The target was a bacterial ferredoxin, with the sequence: MTNMTHAHSHPDTCFTCAEACERCVTACLEMGDQDSKHHDLTLCIQLCRDCADICTLCGRLDARGSQFSKQFMQLCADVCEACATECEKHADHHAHCKACAEACRRCAEECRQMAN

The starting antibody Fv, with its heavy chain (HC) and light chain (LC) each numbered sequentially, was: VH: EVQLQQSGPELVQPGASVKISCKTSGYIEDVRFLHWVKQSHGKSLEWIGGINTRKGEASYKQSFKDKATLTVDKSSSTAYMELNSLTSEDSAVYYCATLTFDYWGQGTLVTVSA VL: DILLTQSPAILSVSPGERVSFSCRASQSVSDVLHWFQQRINGSPRLLIEYASKSASGIPSRFSGSGSGTDFTLTINSVESEDIADYYCQQSKSNPRTFGSGTKLEIK

Computed backbone of the complex, before any changes:
């Protein structure tokens, strides 16, 4: 967030990642019967649900300046990496998986830098 | 797409300090993080540290903690690295790079003359 | 610190040949390993990110594979413009570390 006026806002990376994960879960569930023969989306759904929860909490801890924020960012980075890796397996066929993977990669990289 | 323009080559004496700049093509806050990397002649790349371009908080590899100081000037969209107490071992090309290392500056040659 | 060991130090091949570069990490970096090309007098150029994902604008002859500790960069058919040093780099943990590099020479 800049020191300038509030005329411009940058979405928080953690909350943006959580949103992308929720959209990905929803899209994957809607596709279950239509593409089940070619793609097993179970792990993608499971990891995106975990990632959405973890990123939401990470953003809240960072916003309140929690003494646990840096430690939690390390876990958040690990979960985002796992989620991104799984979503990338489906990215060529599922736009929401591609978007989720990209958001998770950005979030993981930022969390790792901020955790130190 | 981000462009990183670094300051030109430096020839300095041992014991002196040098300040290298890395100017971004857009608002530096939008880059979010910048890395600094050292490459001595004929050797691999070595990560020095990096800086959060929004908060101005820097992190360093332990071996560079007393050697390098990273700062950001948001008004000029420029990041800086200052190297102090220079020795011949500091002679190298120094790069700035974006968070995922997908964009790099052109490099700044620092030569510390004996 | 995570040590990245690249082998061999020098690869000498003819144009059109397939070449592979090896990178081994001292501990698991999962898939958070990237490959760079550096031509003489140039800045590093990202080729492959996250072990196997091609960076934007990279020719299809470049590919990457591996996970954990053992990684491979492959050029399917070497071209003269591929003369360069090649580095692996891990971003799993700080400090970020680079391999010692492999120099590609073309006969």
């Amino acid at each position: 967030m800049t020191n300038m006026t509030h005329a411009h806002s940058h979405p928080d990376t953690c909350f943006t990642c959580a949103e992308a994960c929720e959209r990905c879960v929803t899209a994957c569930l809607e596709m279950g019967d239509q593409d089940s023969k070619h793609h097993d989306l179970t792990l993608c759904i499971q990891l995106c649900r975990d990632c959405a929860d973890i990123c939401t909490l990470c953003g809240r801890l960072d916003a309140r300046g929690s003494q646990f924020s840096k430690q939690f960012m390390q876990l958040c980075a690990d979960v985002c990496e796992a989620c991104a890796t799984e979503c990338e397996k489906h990215a060529d066929h599922h736009a929401h998986c591609k978007a989720c993977a990209e958001a998770c990669r950005r979030c993981a990289e930022e969390c790792r830098q901020m955790a130190n | 797409e981000v462009q990183l323009q670094q300051s030109g080559p430096e020839l300095v004496q041992p014991g002196a300090s040098v300040k290298i700049s890395c100017k971004t093509s857009g608002y530096i806050e939008d880059v979010r993080f910048l890395h600094w990397v050292k490459q001595s002649h004929g050797k691999s790349l070595e990560w020095i540290g990096g800086i959060n371009t929004r908060k101005g908080e820097a992190s360093y590899k332990q071996s560079f903690k007393d050697k390098a100081t990273l700062t950001v000037d948001k008004s000029s969209s420029t990041a800086y690295m200052e190297l102090n107490s220079l020795t011949s071992e500091d002679s190298a090309v120094y790069y700035c790079a974006t968070l995922t290392f997908d964009y790099w500056g052109q490099g700044t040659l620092v030569t510390v003359s004996a | 610190d995570i040590l990245l060991t690249q082998s061999p130090a020098i690869l000498s091949v003819s144009p059109g040949e397939r070449v592979s570069f090896s990178c081994r990490a001292s501990q698991s970096v999962s898939d958070v390993l990237h490959w760079f090309q550096q031509r003489i007098n140039g800045s590093p150029r990202l080729l492959i990110e996250y072990a196997s994902k091609s960076a934007s604008g990279i020719p299809s002859r470049f590919s990457g594979s591996g996970s954990g500790t053992d990684f491979t960069l492959t050029i399917n058919s070497v071209e003269s413009e591929d003369i360069a040093d090649y580095y692996c780099q891990q971003s799993k943990s700080n400090p970020r570390t680079f391999g010692s590099g492999t120099k590609l020479e073309i006969k």

All structures here were modeled, and every effect on binding is a prediction drawn from them rather than a measurement.

## Variant 1: HC E29 and LC N94

With HC E29→A and LC N94→D, predicted binding was much weaker, and no reliable complex emerged. HC E29, in CDR-H1, had made no lasting contact, while LC N94, in CDR-L3, had only grazed target Q113 and N116. Such faint contacts did not explain the loss.

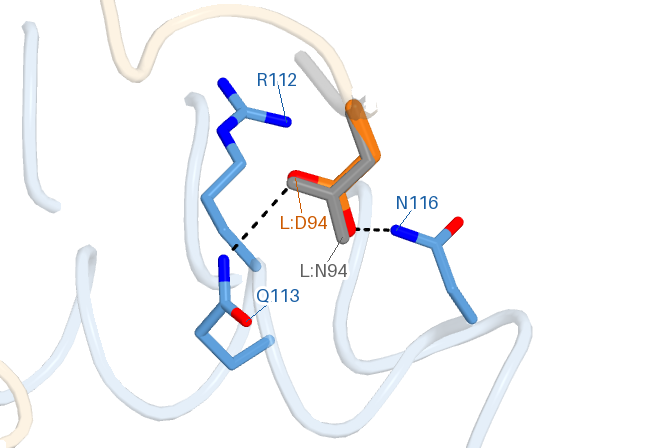
LC N94→D is shown near target R112, Q113 and N116, with the old side chain gray, the new one orange and target residues blue. In every panel, a dashed line is a polar contact in that particular model; only those that persist from model to model count as bonds in the text.

## Variant 2: HC T100 and LC D31

HC T100→S with LC D31→F was predicted to weaken binding. In CDR-L1, D31 had hydrogen-bonded to target T85 and formed a salt bridge with R105, despite lying near the like-charged E88. Phenylalanine lay against target E88, A101, E102 and R105 but could make neither polar bond. The binder shifted, bringing HC S100 against target H8 and breaking the bridges from HC R32 to target E110 and from LC K92 to target E81. New contacts elsewhere apparently did not compensate.

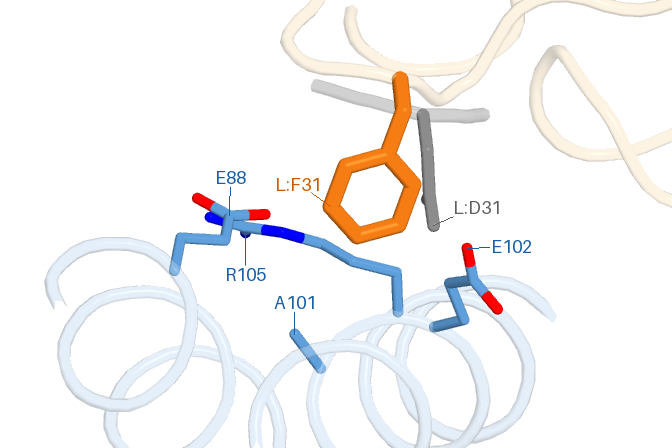
LC D31→F is shown with target E88, A101, E102 and R105, the old binder overlaid on the new pose.

## Variant 3: HC N52 and S59

The calculation favored HC N52→S with HC S59→N, both in CDR-H2. Serine at 52 kept the contact with target M114. At 59, serine had hardly reached target Q113, whereas the longer asparagine hydrogen-bonded to both its backbone and side chain. HC R54 also gained a salt bridge to target D12. These bonds plausibly explained the gain, although neither edit was tested alone. This variant replaced the starting design as the current lead.

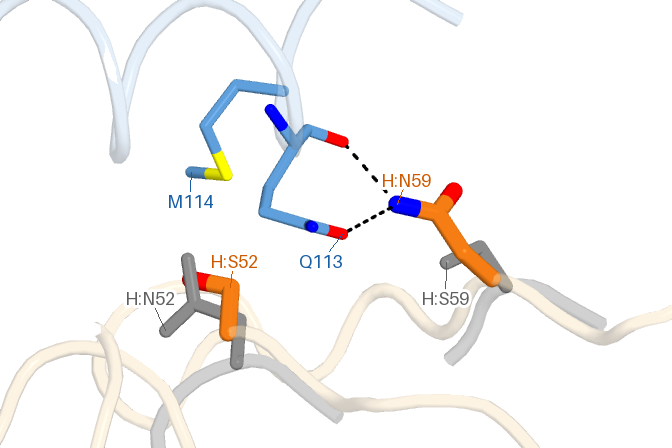
HC S59→N and N52→S are shown with target Q113 and M114.

## Variant 4: HC T100 and LC Y50

Combining HC T100→Y and LC Y50→P was predicted to be very harmful, leaving no dependable pose. In CDR-L2, Y50 had rested against target R105 and hydrogen-bonded to E109. Proline offered neither the aromatic face nor the hydroxyl. Tyrosine may also have been too bulky at HC 100, in CDR-H3, where threonine had just brushed target E109.

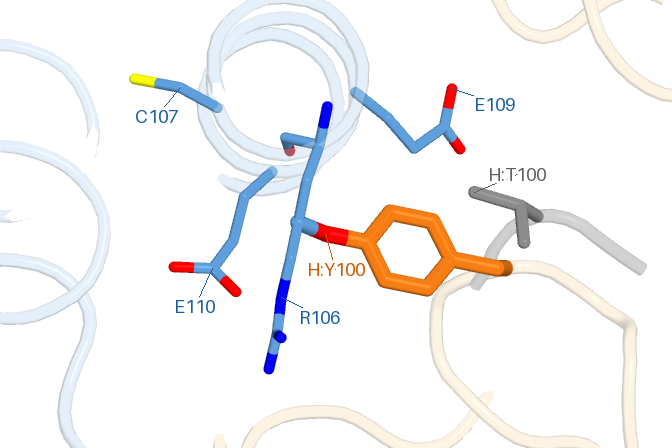
HC T100→Y is shown near target R106, C107, E109 and E110.

## Variant 5: HC Y27 and L99

Predicted binding fell sharply with HC Y27→P and HC L99→I. Position 27 had no stable contact before or after. L99 had nestled against target E109 and E110, but isoleucine only skimmed them and Q113. The binder moved, and HC S52 lost target M114. Branching closer to the backbone may have spoiled the fit at 99, or proline may have distorted CDR-H1.

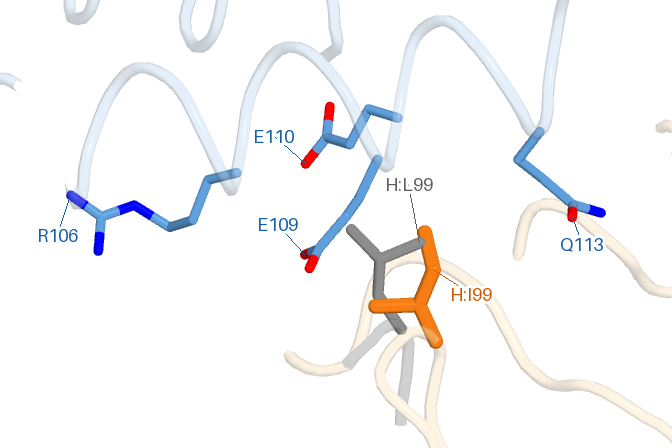
HC L99→I is shown with target R106, E109, E110 and Q113.

## Variant 6: HC Y27 and LC Y50

HC Y27→D with LC Y50→L was strongly disfavored by the calculation, which found no convincing pose. Leucine kept some hydrophobic bulk but lacked tyrosine's flat ring for target R105 and its hydroxyl for E109. That was a plausible cause, though HC Y27 might have supported its own loop without steadily touching the target.

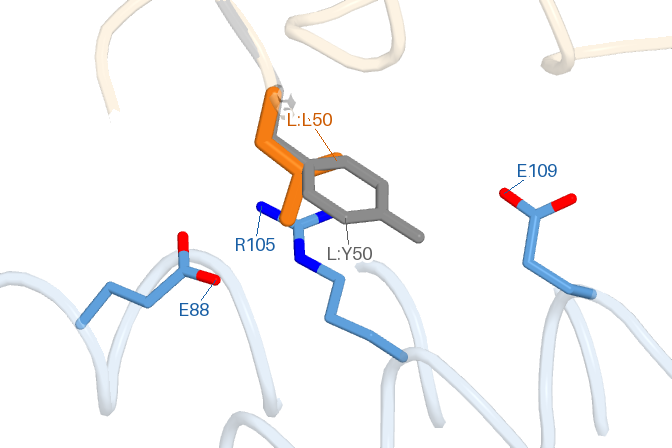
LC Y50→L is shown near target E88, R105 and E109, overlaid on the earlier design's pose.

## Variant 7: LC D31 and Y50

The edits LC D31→W and LC Y50→W were predicted to weaken binding greatly, and the binder could not be placed reliably. Both original residues had engaged target R105, one by charge and the other through its ring. Tryptophans removed the carboxylate and the hydroxyl, and may have crowded this patch.

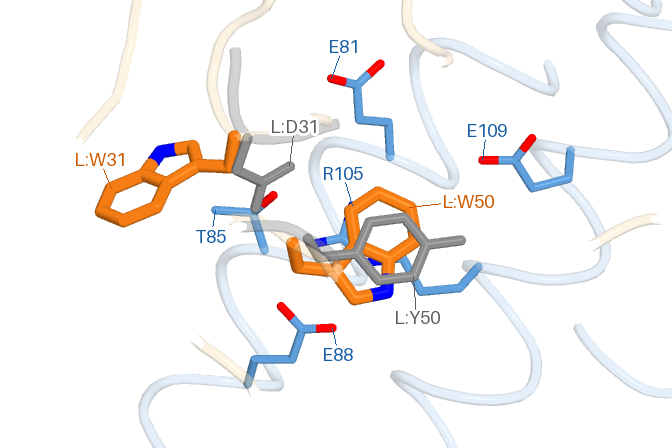
LC D31→W and Y50→W are shown near target E81, T85, E88, R105 and E109, overlaid on the earlier design's pose.

## Variant 8: HC H35 and LC D31

For HC H35→S with LC D31→Q, predicted binding was far weaker, with no trustworthy complex. Neutral glutamine would have relieved repulsion from target E81 and E88, but at the price of the salt bridge to R105. HC H35 had only lightly touched target Q113, although shrinking it could have disturbed the Fv's own packing.

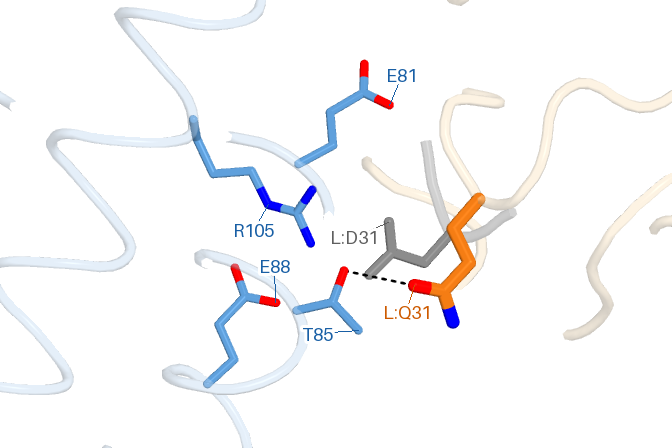
LC D31→Q is shown near target E81, T85, E88 and R105.

## Variant 9: HC F33 and N59

The calculation strongly disfavored HC F33→S with HC N59→Y and yielded no credible pose. Both positions had held target Q113, F33 through nonpolar contact and N59 through hydrogen bonds. A much smaller residue at one and a much larger one at the other probably dismantled that grip.

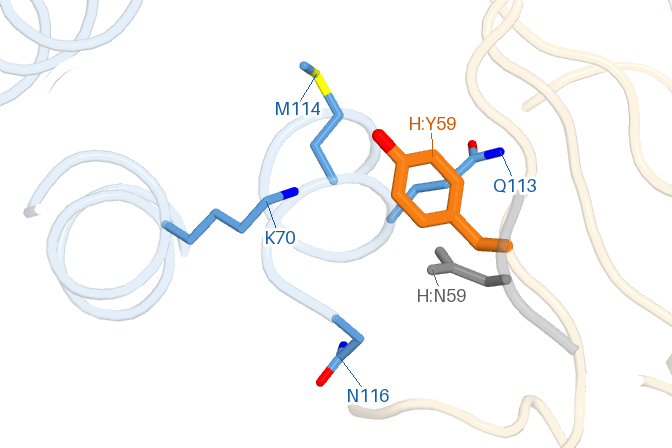
HC N59→Y is shown near target K70, Q113, M114 and N116.

## Variant 10: LC D31 and R96

LC D31→E with LC R96→H was predicted to be harmless but no improvement, so the current lead stayed. Glutamate preserved the bonds to target T85 and R105, suggesting that negative charge mattered more here than length. Histidine gave up arginine's salt bridge to target E109 and hydrogen-bonded to Q113 instead. A new hydrogen bond from LC S91 to target E109 may have offset the loss.

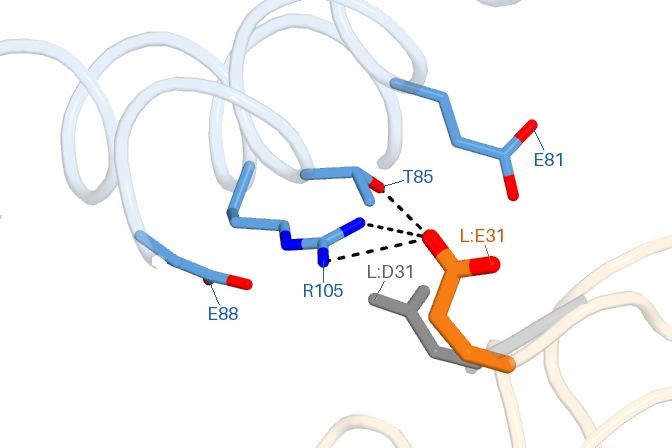
LC D31→E is shown with target E81, T85, E88 and R105.

## Variant 11: HC T100 and LC S91

Together, HC T100→L and LC S91→R were predicted to strengthen binding. Both old residues had been at the edge of contact with target E109. Leucine now lay against target R106 and E109, whose side chains have nonpolar stems, while arginine, in CDR-L3, pressed against E109 and formed a salt bridge with it. Enclosing this glutamate probably outweighed the loss of the bridge between HC R54 and target D12. Both edits were carried into the current lead.

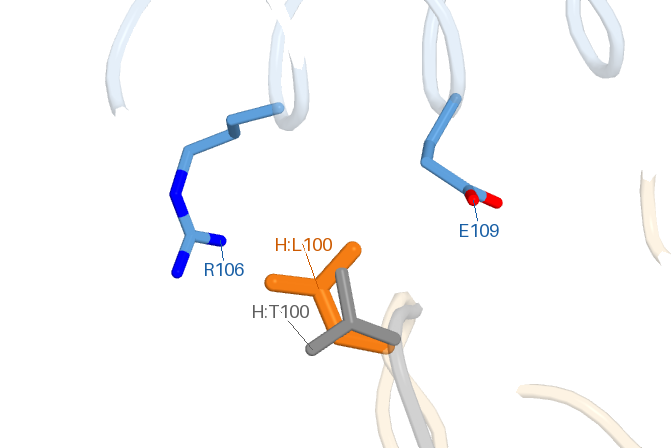
HC T100→L is shown with target R106 and E109.

## Variant 12: LC K92 and R96

Predicted binding was much weaker after LC K92→L and LC R96→K. K92 had formed a salt bridge with target E81 and a backbone hydrogen bond to R112. Leucine removed a repulsion from R112 but scarcely met either residue. Lysine at 96 kept the charge yet lost the bridge to target E109, merely grazing Q113. Since variant 10 had tolerated losing that bridge, the edit at 92 may have mattered more, though the settings differed.

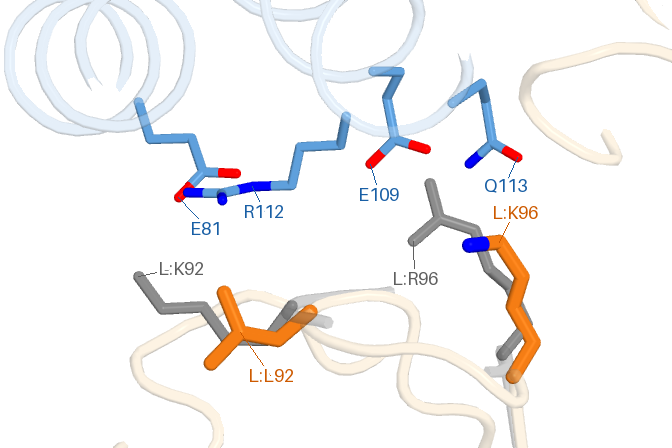
LC K92→L and R96→K are shown with target E81, E109, R112 and Q113.

## Variant 13: HC F33 and L100

HC F33→L with HC L100→I was predicted to be highly harmful, and no pose could be trusted. F33 had lain against target Q113, and L100 against R106 and E109. Both replacements remained hydrophobic, so a mismatch of shape at either site seemed the likelier problem.

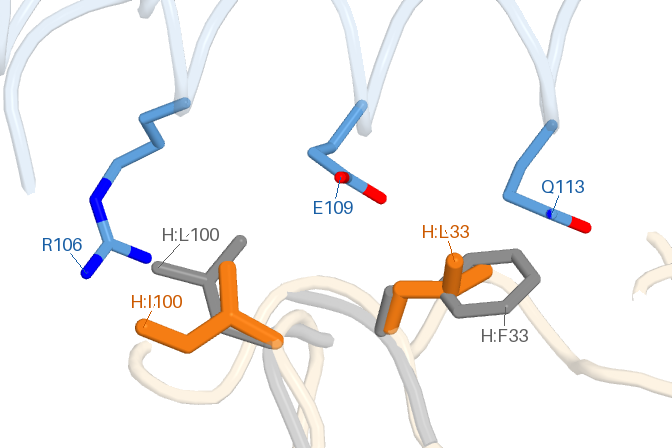
HC L100→I and F33→L are shown near target R106, E109 and Q113, overlaid on the earlier design's pose.

## Variant 14: HC L99 and LC Y50

The pair HC L99→R and LC Y50→L was heavily disfavored by the calculation, giving no well-defined complex. Arginine matched the charge of target E109 and E110 but may not have fitted where leucine had sat. Because Y50→L again removed the ring and hydroxyl serving target R105 and E109, the arginine could not be judged separately.

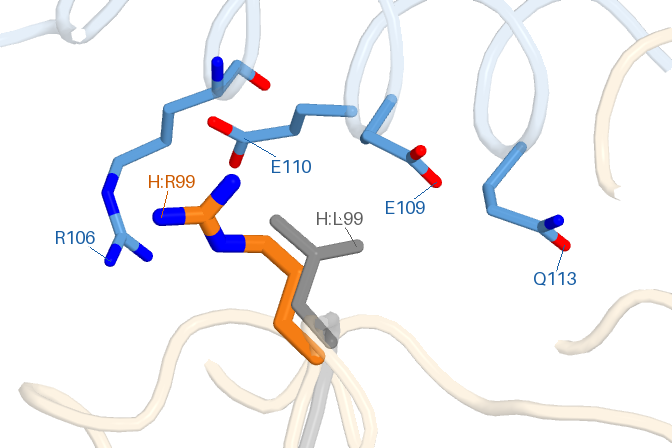
HC L99→R is shown near target R106, E109, E110 and Q113, overlaid on the earlier design's pose.

## Variant 15: HC S52 and LC R91

With HC S52→A and LC R91→E, predicted binding weakened drastically and the pose became uncertain. Alanine was a small change beside target M114. The reversal at LC 91 put a negative charge where arginine had paired with target E109, making repulsion the more likely cause.

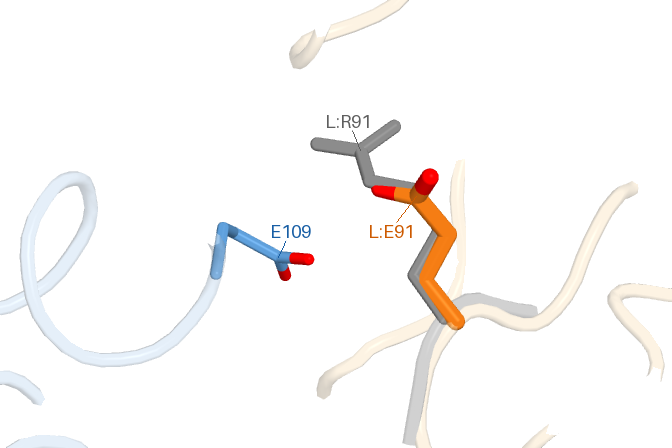
LC R91→E is shown near target E109.

## Variant 16: HC L100 and LC R96

HC L100→N with LC R96→Y was predicted to weaken binding severely. The binder shifted, and asparagine traded leucine's contacts with target R106 and E109 for hydrogen bonds to E110 and Q113. Tyrosine leaned on target Q113 without replacing the bridge to E109, and HC R32 left target E110 for D62. The new bonds apparently could not repay the looser hold on the target's glutamates.

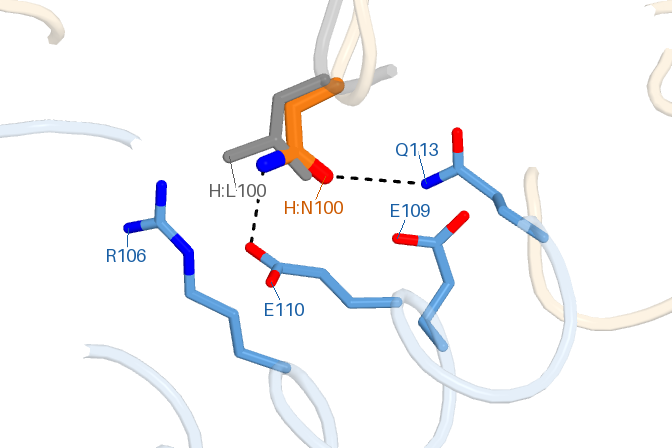
HC L100→N is shown with target R106, E109, E110 and Q113, the old binder overlaid on the new pose.

## Variant 17: HC R32 and E57

Predicted binding was essentially unchanged by HC R32→N with HC E57→Y, and neither was kept. R32 had hydrogen-bonded to target T13 and the P11 backbone and formed a salt bridge with E110. The shorter asparagine made only glancing contacts. Tyrosine exchanged a salt bridge to target K70 for a hydrogen bond, and also reached M114 and the N116 backbone. Gains and losses may have cancelled.

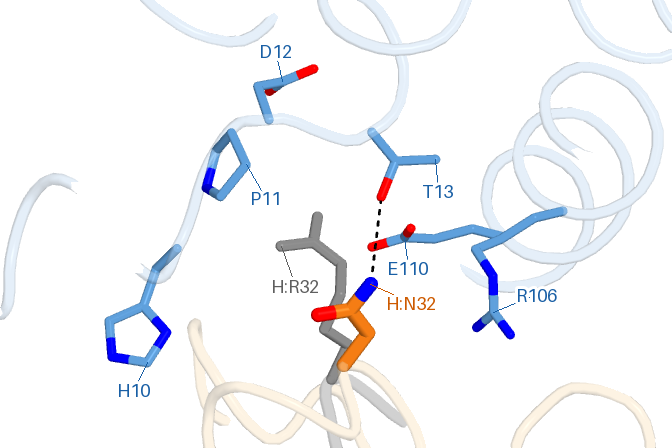
HC R32→N is shown with target H10, P11, D12, T13, R106 and E110.

## Variant 18: HC R32 and F33

The edits HC R32→Q and HC F33→I were predicted to be helpful, and the variant became the current lead. Glutamine, longer than asparagine and able both to donate and to accept hydrogen bonds, linked target T13, R106 and E110. Isoleucine spread across target E110, Q113 and M114, where phenylalanine had engaged only Q113. HC N59 lost its bond to the side chain of target Q113, but the HC G50 backbone gained one to that residue. The broader fit plausibly explained the gain, though the edits' shares were unresolved.

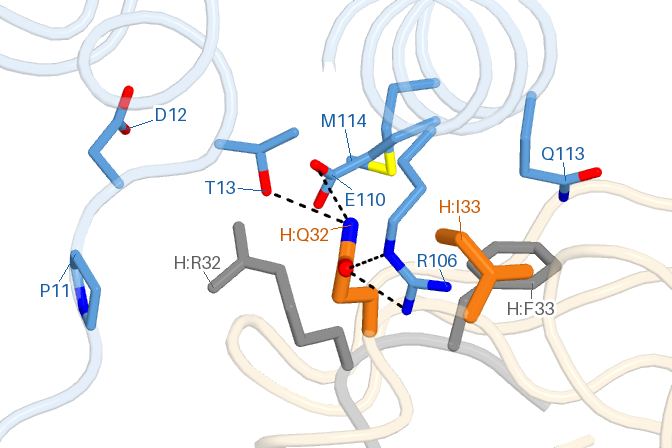
HC R32→Q and F33→I are shown with target P11, D12, T13, R106, E110, Q113 and M114.

## What the predictions favored

Variant 18 was the best design overall, with a confidently modeled interface and much stronger predicted binding than the start. It carried HC R32→Q, F33→I, N52→S, S59→N and T100→L, together with LC S91→R.

Its sequence was: VH: EVQLQQSGPELVQPGASVKISCKTSGYIEDVQILHWVKQSHGKSLEWIGGISTRKGEANYKQSFKDKATLTVDKSSSTAYMELNSLTSEDSAVYYCATLLFDYWGQGTLVTVSA VL: DILLTQSPAILSVSPGERVSFSCRASQSVSDVLHWFQQRINGSPRLLIEYASKSASGIPSRFSGSGSGTDFTLTINSVESEDIADYYCQQRKSNPRTFGSGTKLEIK

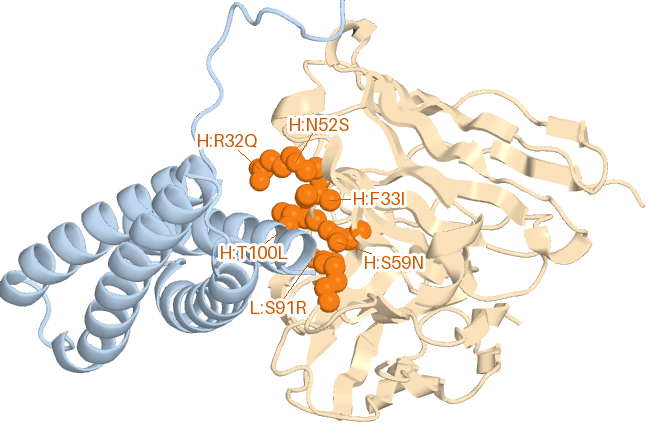
The final complex is shown with the target pale blue, the binder pale orange and the side chains that differ from the start as orange spheres.

The interface centered on the target's helical stretch from R105 to M114. Because edits came in pairs, the preferences at individual positions remained inferences. Around target E109, the predictions favored positive charge at LC 91, tyrosine at LC 50 and leucines at HC 99 and 100. LC R96 also paired with E109, although histidine was tolerated there in one combination. Target R105 suited the LC Y50 ring and an acidic residue at LC 31, while target E81 suited lysine at LC 92.

Further along, the predictions favored glutamine at HC 32 for target T13, R106 and E110, with isoleucine at HC 33 covering E110, Q113 and M114. They also favored serine at HC 52 beside target M114 and asparagine at HC 59 for the Q113 backbone. At the rim, HC K55 and E57 matched the charges of target D62 and K70.

The changes to avoid were those found in disfavored variants: replacing LC Y50, removing the charge at LC 31 or 92, placing an acid at LC 91, and swapping either CDR-H3 leucine, even for isoleucine. Overall, the predictions favored matched charges and hydrogen bonds backed by closely fitting aliphatic side chains.